# Fitting a minibinder to a PEGA domain-containing protein

A glycine is the landmark of this binding site. It sits at the end of a helix lined with leucines and aromatic rings, and with no side chain of its own, it leaves the backbone open to an approaching partner. The target is a PEGA domain-containing protein from a Verrucomicrobiales bacterium, and the sequence here may be just one of its domains.

Target: MILSLTEQEQLDLYRFLAELGKAGPFDATKTGVARTWRLLPGTHRVEQYGIEKIVQEGFEKKWSNHVLGAGNNAGWKLLPARVNGDLPAEDITELTAVGRHVGLVHVFAGTHFEKQKAGNVTFKLPAGVKADAWIDGKPLGRANAFTAEVVAGKHRMVLRLDAKALPKALRLESDSVVFLNE

The binder is a three-helix miniprotein of 63 residues.

Starting design: ENQMLRDFDASLQAQPPDAALKARLERGRPELVEFARDRGLEQNPIIQEAFSIIDRHIRRASQ

Here is the predicted structure of the unmutated complex.
């Protein structure tokens, strides 16, 4: 068979070309930033389902439309960040249809990271941006920066954003973890 | 995969062929070289087509 791209190589190239194809600054060199996000529209029905369940269940979980009210394709939706590591509000809005869903209150944004050795992890959002956060379903509260202690291995982080006050760009940085492209 | 390349080409085609487009593509081209080298994809036909698209639009923006 003639050479093809693996799924990861396709995603990486897609991210590169999507950023290069749009007007504005181009910066492919940032490390220590989350690049693979999964988004879930936080309708009133999502809130009634239970935030504890939402943040504890994996991003593969699908729900019926009447449970989450997110249309026929209810569930977490993949959204790659731009190559520079920013996830612009425009991209979030396009994917989640913020403003077209009756009762949309929040947007949940999830990502995976790995910690090689048990210990403290730290995360930062852009200046002036606050969000509620969870790691593996454990609440961290509402802040601009987060510290937690985790065991070695793969972990799941979820942010809850106000749908009517999305940051200009979502960006999650850490120099204590490896963000995964899962 | 070909849809990704067609979408990329279309997004560049929709932009005016001006100095800003040229500068962005000239900034991005060495980054794609590095992307390909880091992953062992220098000879991959999809990567070569991405280079071809970039080079065509640099020429278009240089006229």
């Amino acid at each position: 068979m003639i050479l093809s791209l693996t799924e990861q190589e396709q995603l990486d190239l897609y991210r590169f070309l999507a950023e290069l194809g749009k007007a504005g600054p181009f910066d492919a060199t940032k490390t220590g930033v989350a690049r693979t996000w999964r988004l879930l529209p936080g309708t009133h029905r999502v809130e009634q389902y239970g935030i504890e369940k939402i943040v504890q269940e994996g991003f593969e979980k699908k729900w019926s439309n009447h449970v989450l009210g997110a249309g026929n394709n209810a569930g977490w939706k993949l959204l790659p960040a731009r190559v520079n590591g920013d996830l612009p509000a425009e991209d979030i809005t396009e994917l989640t249809a913020v403003g077209r869903h009756v009762g949309l209150v929040h947007v949940f944004a999830g990502t995976h990271f790995e910690k090689q050795k048990a210990g403290n992890v730290t995360f930062k959002l852009p200046a002036g941006v606050k969000a509620d956060a969870w790691i593996d379903g454990k609440p961290l509260g509402r802040a601009n920066a987060f510290t937690a202690e985790v065991v070695a291995g793969k972990h799941r982080m979820v942010l809850r954003l106000d749908a009517k006050a999305l940051p200009k760009a979502l960006r999650l940085e850490s120099d204590s973890v490896v963000f995964l492209n899962e | 995969e070909n849809q990704m390349l067609r979408d990329f080409d279309a997004s560049l085609q929709a932009q005016p062929p001006d100095a800003a487009l040229k500068a962005r593509l000239e900034r991005g081209r060495p980054e794609l070289v590095e992307f390909a080298r880091d992953r062992g994809l220098e000879q991959n036909p999809i990567i070569q087509e991405a280079f071809s698209i970039i080079d065509r639009h640099i020429r278009r923006a240089s006229q």

All structures and outcomes here are computed by a structural model, so they are plausible but unverified by measurement. Each design makes one or two swaps in the current lead, the best binder so far, and is compared with it.

## Along the binder's second helix

According to the prediction, the Gly28→Glu variant binds the target worse than the starting design. The binder's Gly28 lies in helix 2, just brushing the target's Phe16, Leu20 and Phe26. With glutamate there, the model finds no reliable placement for the binder. A charged side chain probably has neither room nor a partner in this nonpolar spot, and the glycine stays.

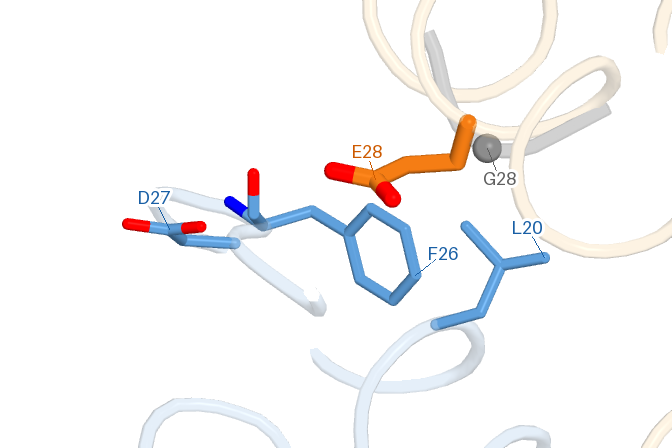
Gly28→Glu overlaid on the starting pose near target Leu20, Phe26 and Asp27, with the old side chain gray, the new one orange and the target's residues blue. Each close-up shows one of several predicted models, with close polar atoms joined by dashes; the text counts only contacts that most of the models share.

Against the target, the Ala20→Val + Phe35→Tyr variant is predicted to perform better and becomes the current lead. The binder's Ala20 makes no lasting contact, whereas valine reaches the target's Leu78, Asn181 and Glu182. Nearby, binder Ala23 settles against target Leu78 and Pro80, and binder Arg24 also meets Pro80. Further along helix 2, Tyr35 gives up phenylalanine's contact with target Leu13 but hydrogen-bonds to Asp12. Either the wider footprint or the new bond could help, and this design cannot separate them.

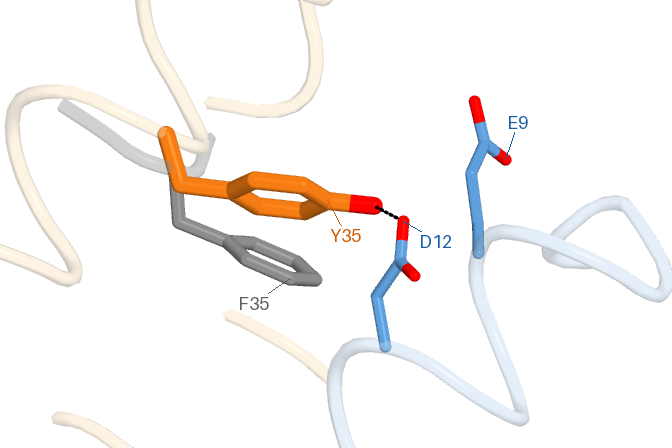
Phe35→Tyr beside target Glu9 and Asp12, with the old binder overlaid on the new pose.

## Around the target's Gly21

Following Arg24→Asp + Tyr35→Arg, the binder is expected to bind far more weakly. In the lead, Arg24 hydrogen-bonds to the backbone of target Leu20 and Lys22 and rests against Pro80 and Asn181. Arginine suits the end of a helix, where exposed carbonyls await hydrogen-bond donors, while aspartate is short and has none to offer. The other swap removes the ring beside target Asp12. No dependable complex emerges, either swap could be responsible, and both are dropped.

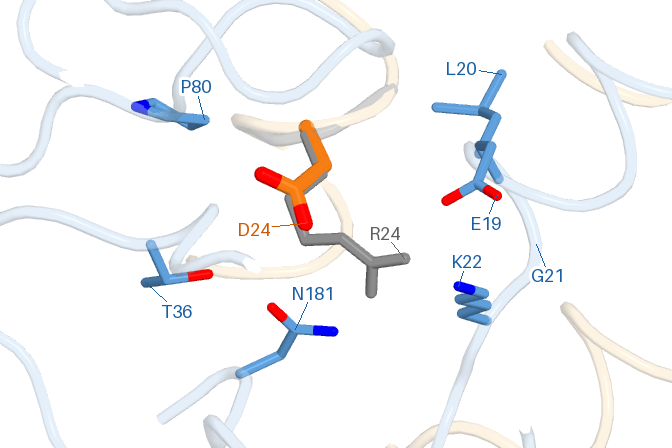
Arg24→Asp overlaid on the lead's pose, near target Leu20, Gly21, Lys22, Pro80 and Asn181.

Introduced into this binder, Ser11→Tyr + Ile47→Leu is a large predicted setback. The lead's Ser11, in helix 1, hydrogen-bonds to the backbone of target Gly21, while Ile47, in helix 3, leans on target Leu13. Tyrosine may be too bulky for so close an approach to the backbone, and leucine branches differently from isoleucine. The model cannot place the variant with confidence, so these remain guesses, and the lead is unchanged.

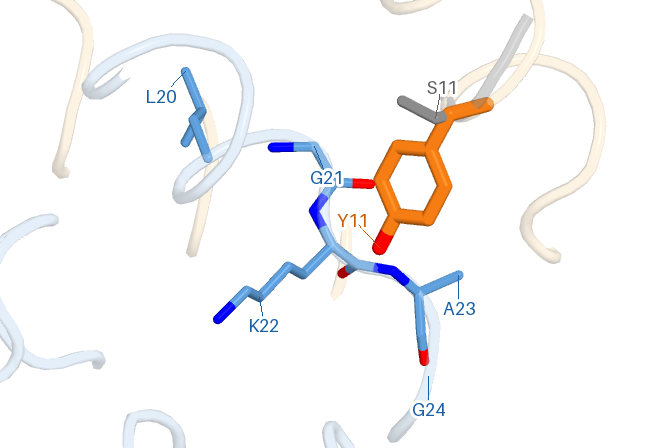
Ser11→Tyr overlaid on the lead's pose, beside the target stretch from Leu20 to Gly24.

Introducing Arg24→Asn is expected to lower binding sharply. Again there is no trustworthy pose, and this time the loss belongs to position 24 alone. Asparagine is neutral and can donate hydrogen bonds, so merely avoiding a negative charge is not enough. Reaching the backbone of target Leu20 and Lys22 while lying against Pro80 seems to take arginine's length, and perhaps its positive charge. Arg24 stays.

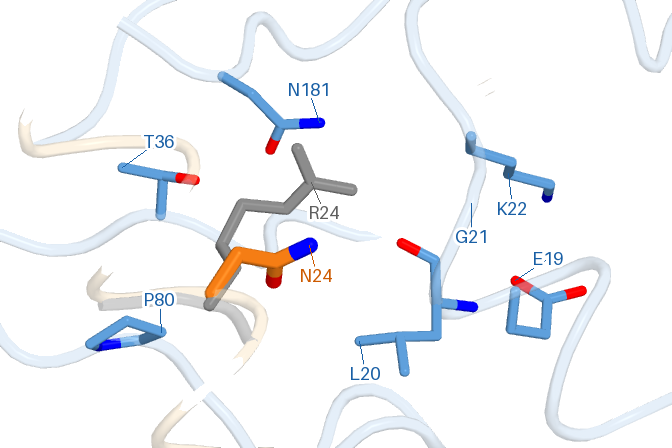
Arg24→Asn overlaid on the lead's pose, near target Leu20, Lys22, Pro80 and Asn181.

## The nonpolar face and its charged flanks

The model has the Ala19→Glu + Tyr35→Phe variant binding better than the current lead, which it replaces. The binder's Ala19, in helix 2, only grazes target Leu78, but glutamate forms a salt bridge with target Arg38. Restoring Phe35 trades the hydrogen bond to target Asp12 for renewed contact with Leu13, and binder Arg27 picks up target Leu79. The salt bridge is an attractive explanation, though it is not tested alone. The tyrosine hydroxyl, at least, appears dispensable.

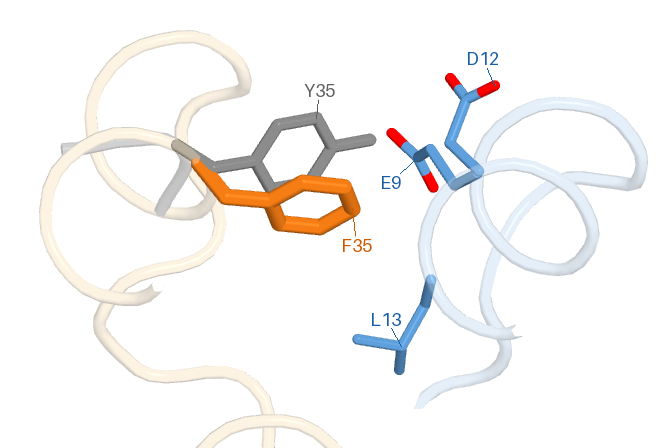
Tyr35→Phe beside target Glu9, Asp12 and Leu13.

Against the target, the Glu31→Phe variant is computed to perform far worse than the current lead. The lead's Glu31, in helix 2, lies against target Phe16, Arg82 and Val83, forming a salt bridge with Arg82 and a hydrogen bond to the Val83 backbone. A ring might seem a good match for Phe16, but it can make neither polar interaction, which probably explains why no convincing complex forms. The swap is discarded.

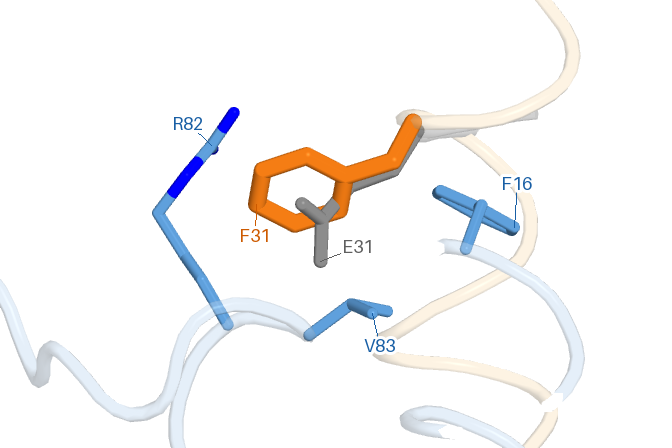
Glu31→Phe overlaid on the lead's pose, with target Phe16, Arg82 and Val83.

With Phe8→Tyr + Glu19→Arg, predicted binding becomes much weaker, and the lead stands. The binder's Phe8, in helix 1, covers target Leu17, Leu20 and Gly21, where an added hydroxyl could end up buried without a partner. Arginine at position 19 replaces the salt-bridging glutamate with a charge that should repel target Arg38. Both are plausible liabilities, but the variant's pose is too uncertain to show what happens.

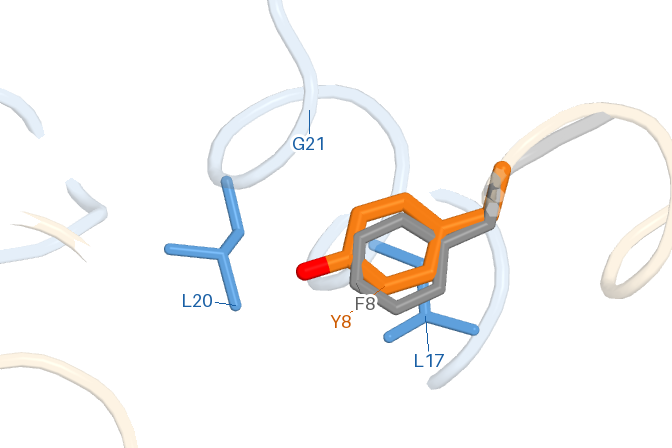
Phe8→Tyr overlaid on the lead's pose, against target Leu17, Leu20 and Gly21.

Leu25→Phe + Ile46→His is a major setback for modelled binding and is not kept. Both positions retain their partners: residue 25, in helix 2, still touches target Leu20, and residue 46, in helix 3, still touches target Leu5. The differences appear elsewhere. Binder Met4 loses target Leu17, and Phe8 leaves Leu20 and Gly21. Binder Asp7 and Phe8 now meet target Phe26, and Asp18 pairs with target Lys22. One or both of the new rings may be pushing helix 1 out of its seat, a shift the fresh contacts apparently cannot make up for.

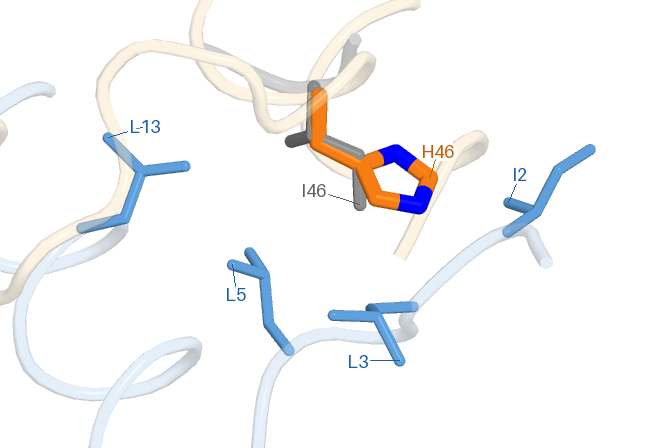
Ile46→His among target Ile2, Leu3, Leu5 and Leu13.

Introducing Glu31→Arg is predicted to reduce binding severely. The binder's glutamate pairs with target Arg82 and accepts a hydrogen bond from the Val83 backbone. Arginine cannot take over that role, and it would bring two positive charges together. As with phenylalanine, the model settles on no clear binding mode, and Glu31 remains.

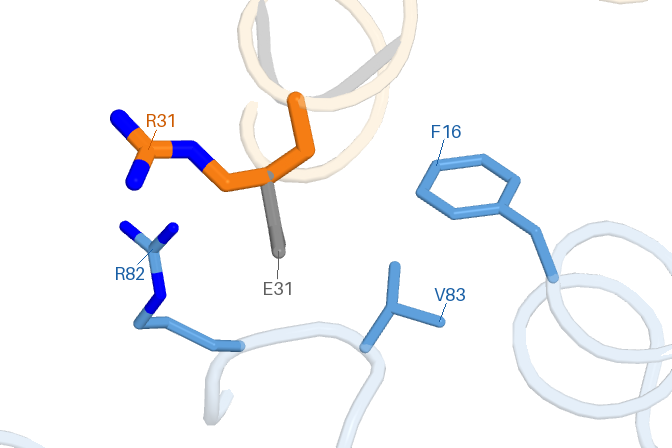
Glu31→Arg overlaid on the lead's pose, with target Phe16, Arg82 and Val83.

## The rim of the interface

According to the model, the Pro30→Glu variant binds better and takes over as the current lead. Neither residue makes sustained contact with the target, and binder Arg27 actually loses its contacts with target Leu79, Pro80 and Asp91. The contacts therefore do not explain the gain. Proline lacks the backbone NH that helical hydrogen bonding needs, so replacing it may steady helix 2.

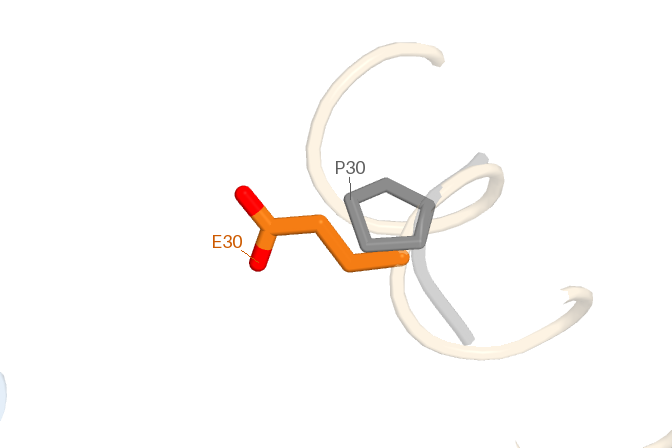
Pro30→Glu, with no target residue close enough to be drawn.

The Glu1→Asp + Ile46→Val variant is predicted to outperform the current lead, and both swaps carry forward. At the binder's N-terminus, Glu1 skims target Ser4 and Gln10, while aspartate has no persistent partner. Val46 keeps isoleucine's contact with target Leu5. Next to it, binder Asn44 now meets Leu5 and Pro45 meets Leu3, and binder Arg27 regains target Pro80. The smaller valine may let the start of helix 3 sit closer, although the credit cannot be divided between the swaps.

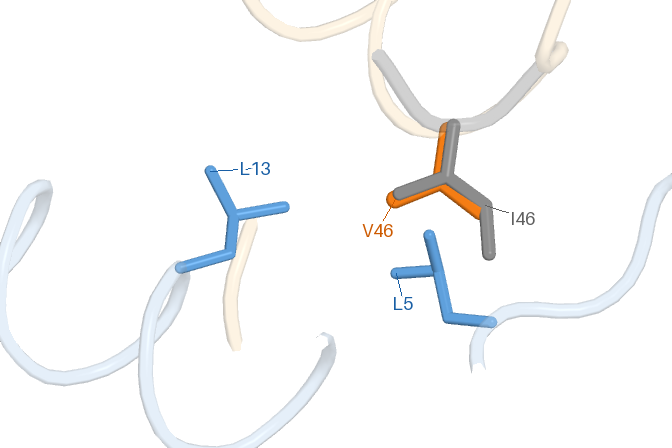
Ile46→Val beside target Leu5 and Leu13.

Following Glu34→Met, the binder is expected to bind more weakly. The lead's Glu34, a helical turn from Glu31, also forms a salt bridge with target Arg82. Methionine finds no regular partner, and the Glu31 salt bridge disappears too, although binder Ile54 gains contact with target Leu20. The two glutamates may work together to hold Arg82 in position, so removing one would disturb both. Glu34 is retained.

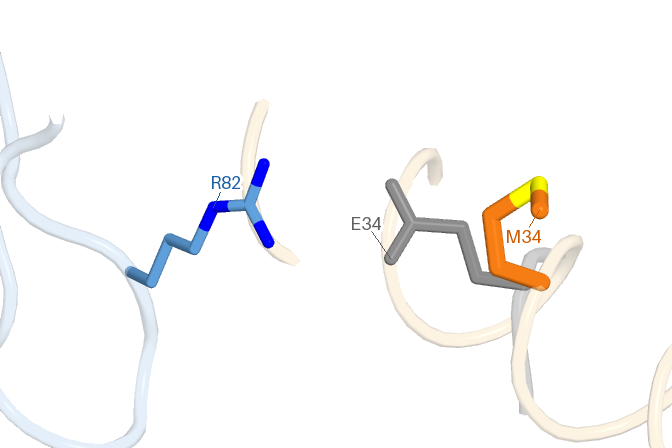
Glu34→Met near target Arg82.

Introduced into this binder, Val46→Phe is a predicted step backward. The ring still touches target Leu5, and binder Ala50 and Ile54 gain contacts with target Leu17 and Leu20, respectively. Those additions do not account for the loss. Taken with the histidine and valine designs, the result suggests that a compact aliphatic side chain fits this corner better than a ring. Val46 stays.

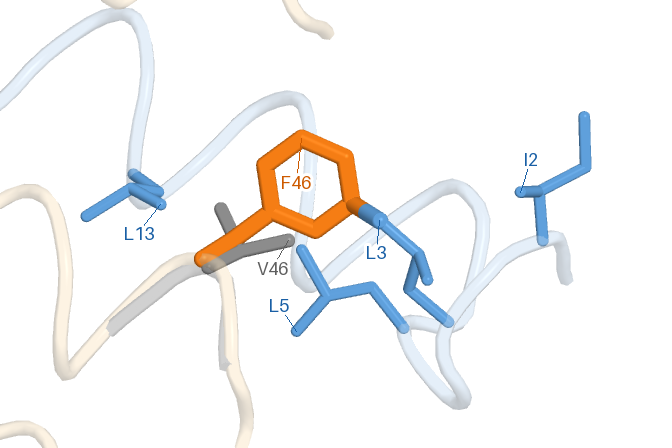
Val46→Phe among target Ile2, Leu3, Leu5 and Leu13.

Introducing Glu31→Lys is computed to cut binding steeply, leaving the lead in place. Lysine has a flexible chain that could lie along target Phe16, but its positive tip suits neither Arg82 nor the hydrogen bond from the Val83 backbone. No credible pose results. Phenylalanine, arginine and lysine all lack glutamate's carboxylate, which is the likeliest common reason for their losses.

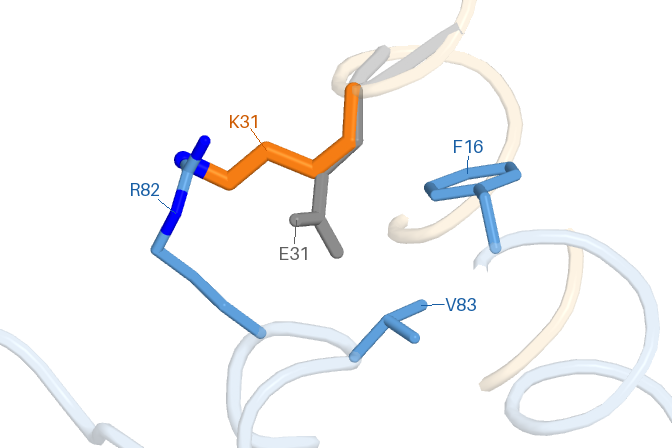
Glu31→Lys overlaid on the lead's pose, with target Phe16, Arg82 and Val83.

## The whole interface

The best design overall carries Glu1→Asp + Ala19→Glu + Ala20→Val + Pro30→Glu + Ile46→Val, with position 35 back at its original phenylalanine. It is predicted to bind far better than the starting design, and the model is confident in its interface.

Final design: DNQMLRDFDASLQAQPPDEVLKARLERGREELVEFARDRGLEQNPVIQEAFSIIDRHIRRASQ

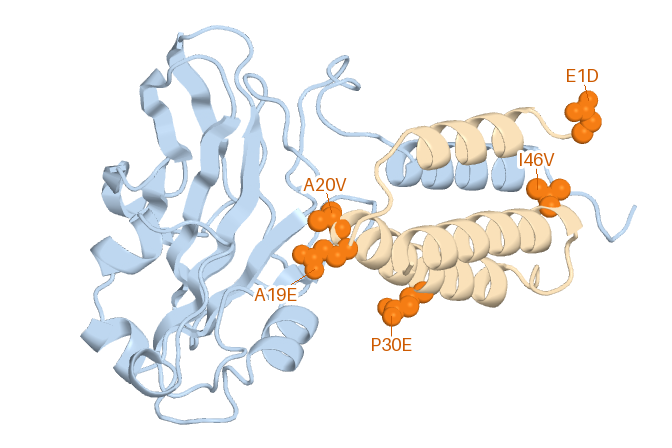
The final complex, with the target pale blue, the binder pale orange and the side chains that differ from the start shown as orange spheres.

The predictions favor a nonpolar core surrounded by well-placed polar groups. The binder's Met4, Phe8, Leu25, Leu32, Phe35 and Ile47 cover the target's helical face at Leu13, Phe16, Leu17 and Leu20, while a compact Val46 meets target Leu5.

The clearest preferences are for a long, positive arginine at binder position 24, reaching the backbone on either side of target Gly21, and for glutamates at 31 and 34, facing target Arg82. Glu19 opposite target Arg38, Val20 by the target's C-terminus and a small Ser11 at Gly21 also fit the site, though they are only tested in paired swaps. Binder Arg27 and Arg39 add salt bridges to target Asp91 and Asp12, and position 30 does better with glutamate than proline.

The predictions argue against shortening Arg24, putting a positive or nonpolar side chain at 31, removing the charge at 34, crowding Gly28 with glutamate, or placing a ring at 46.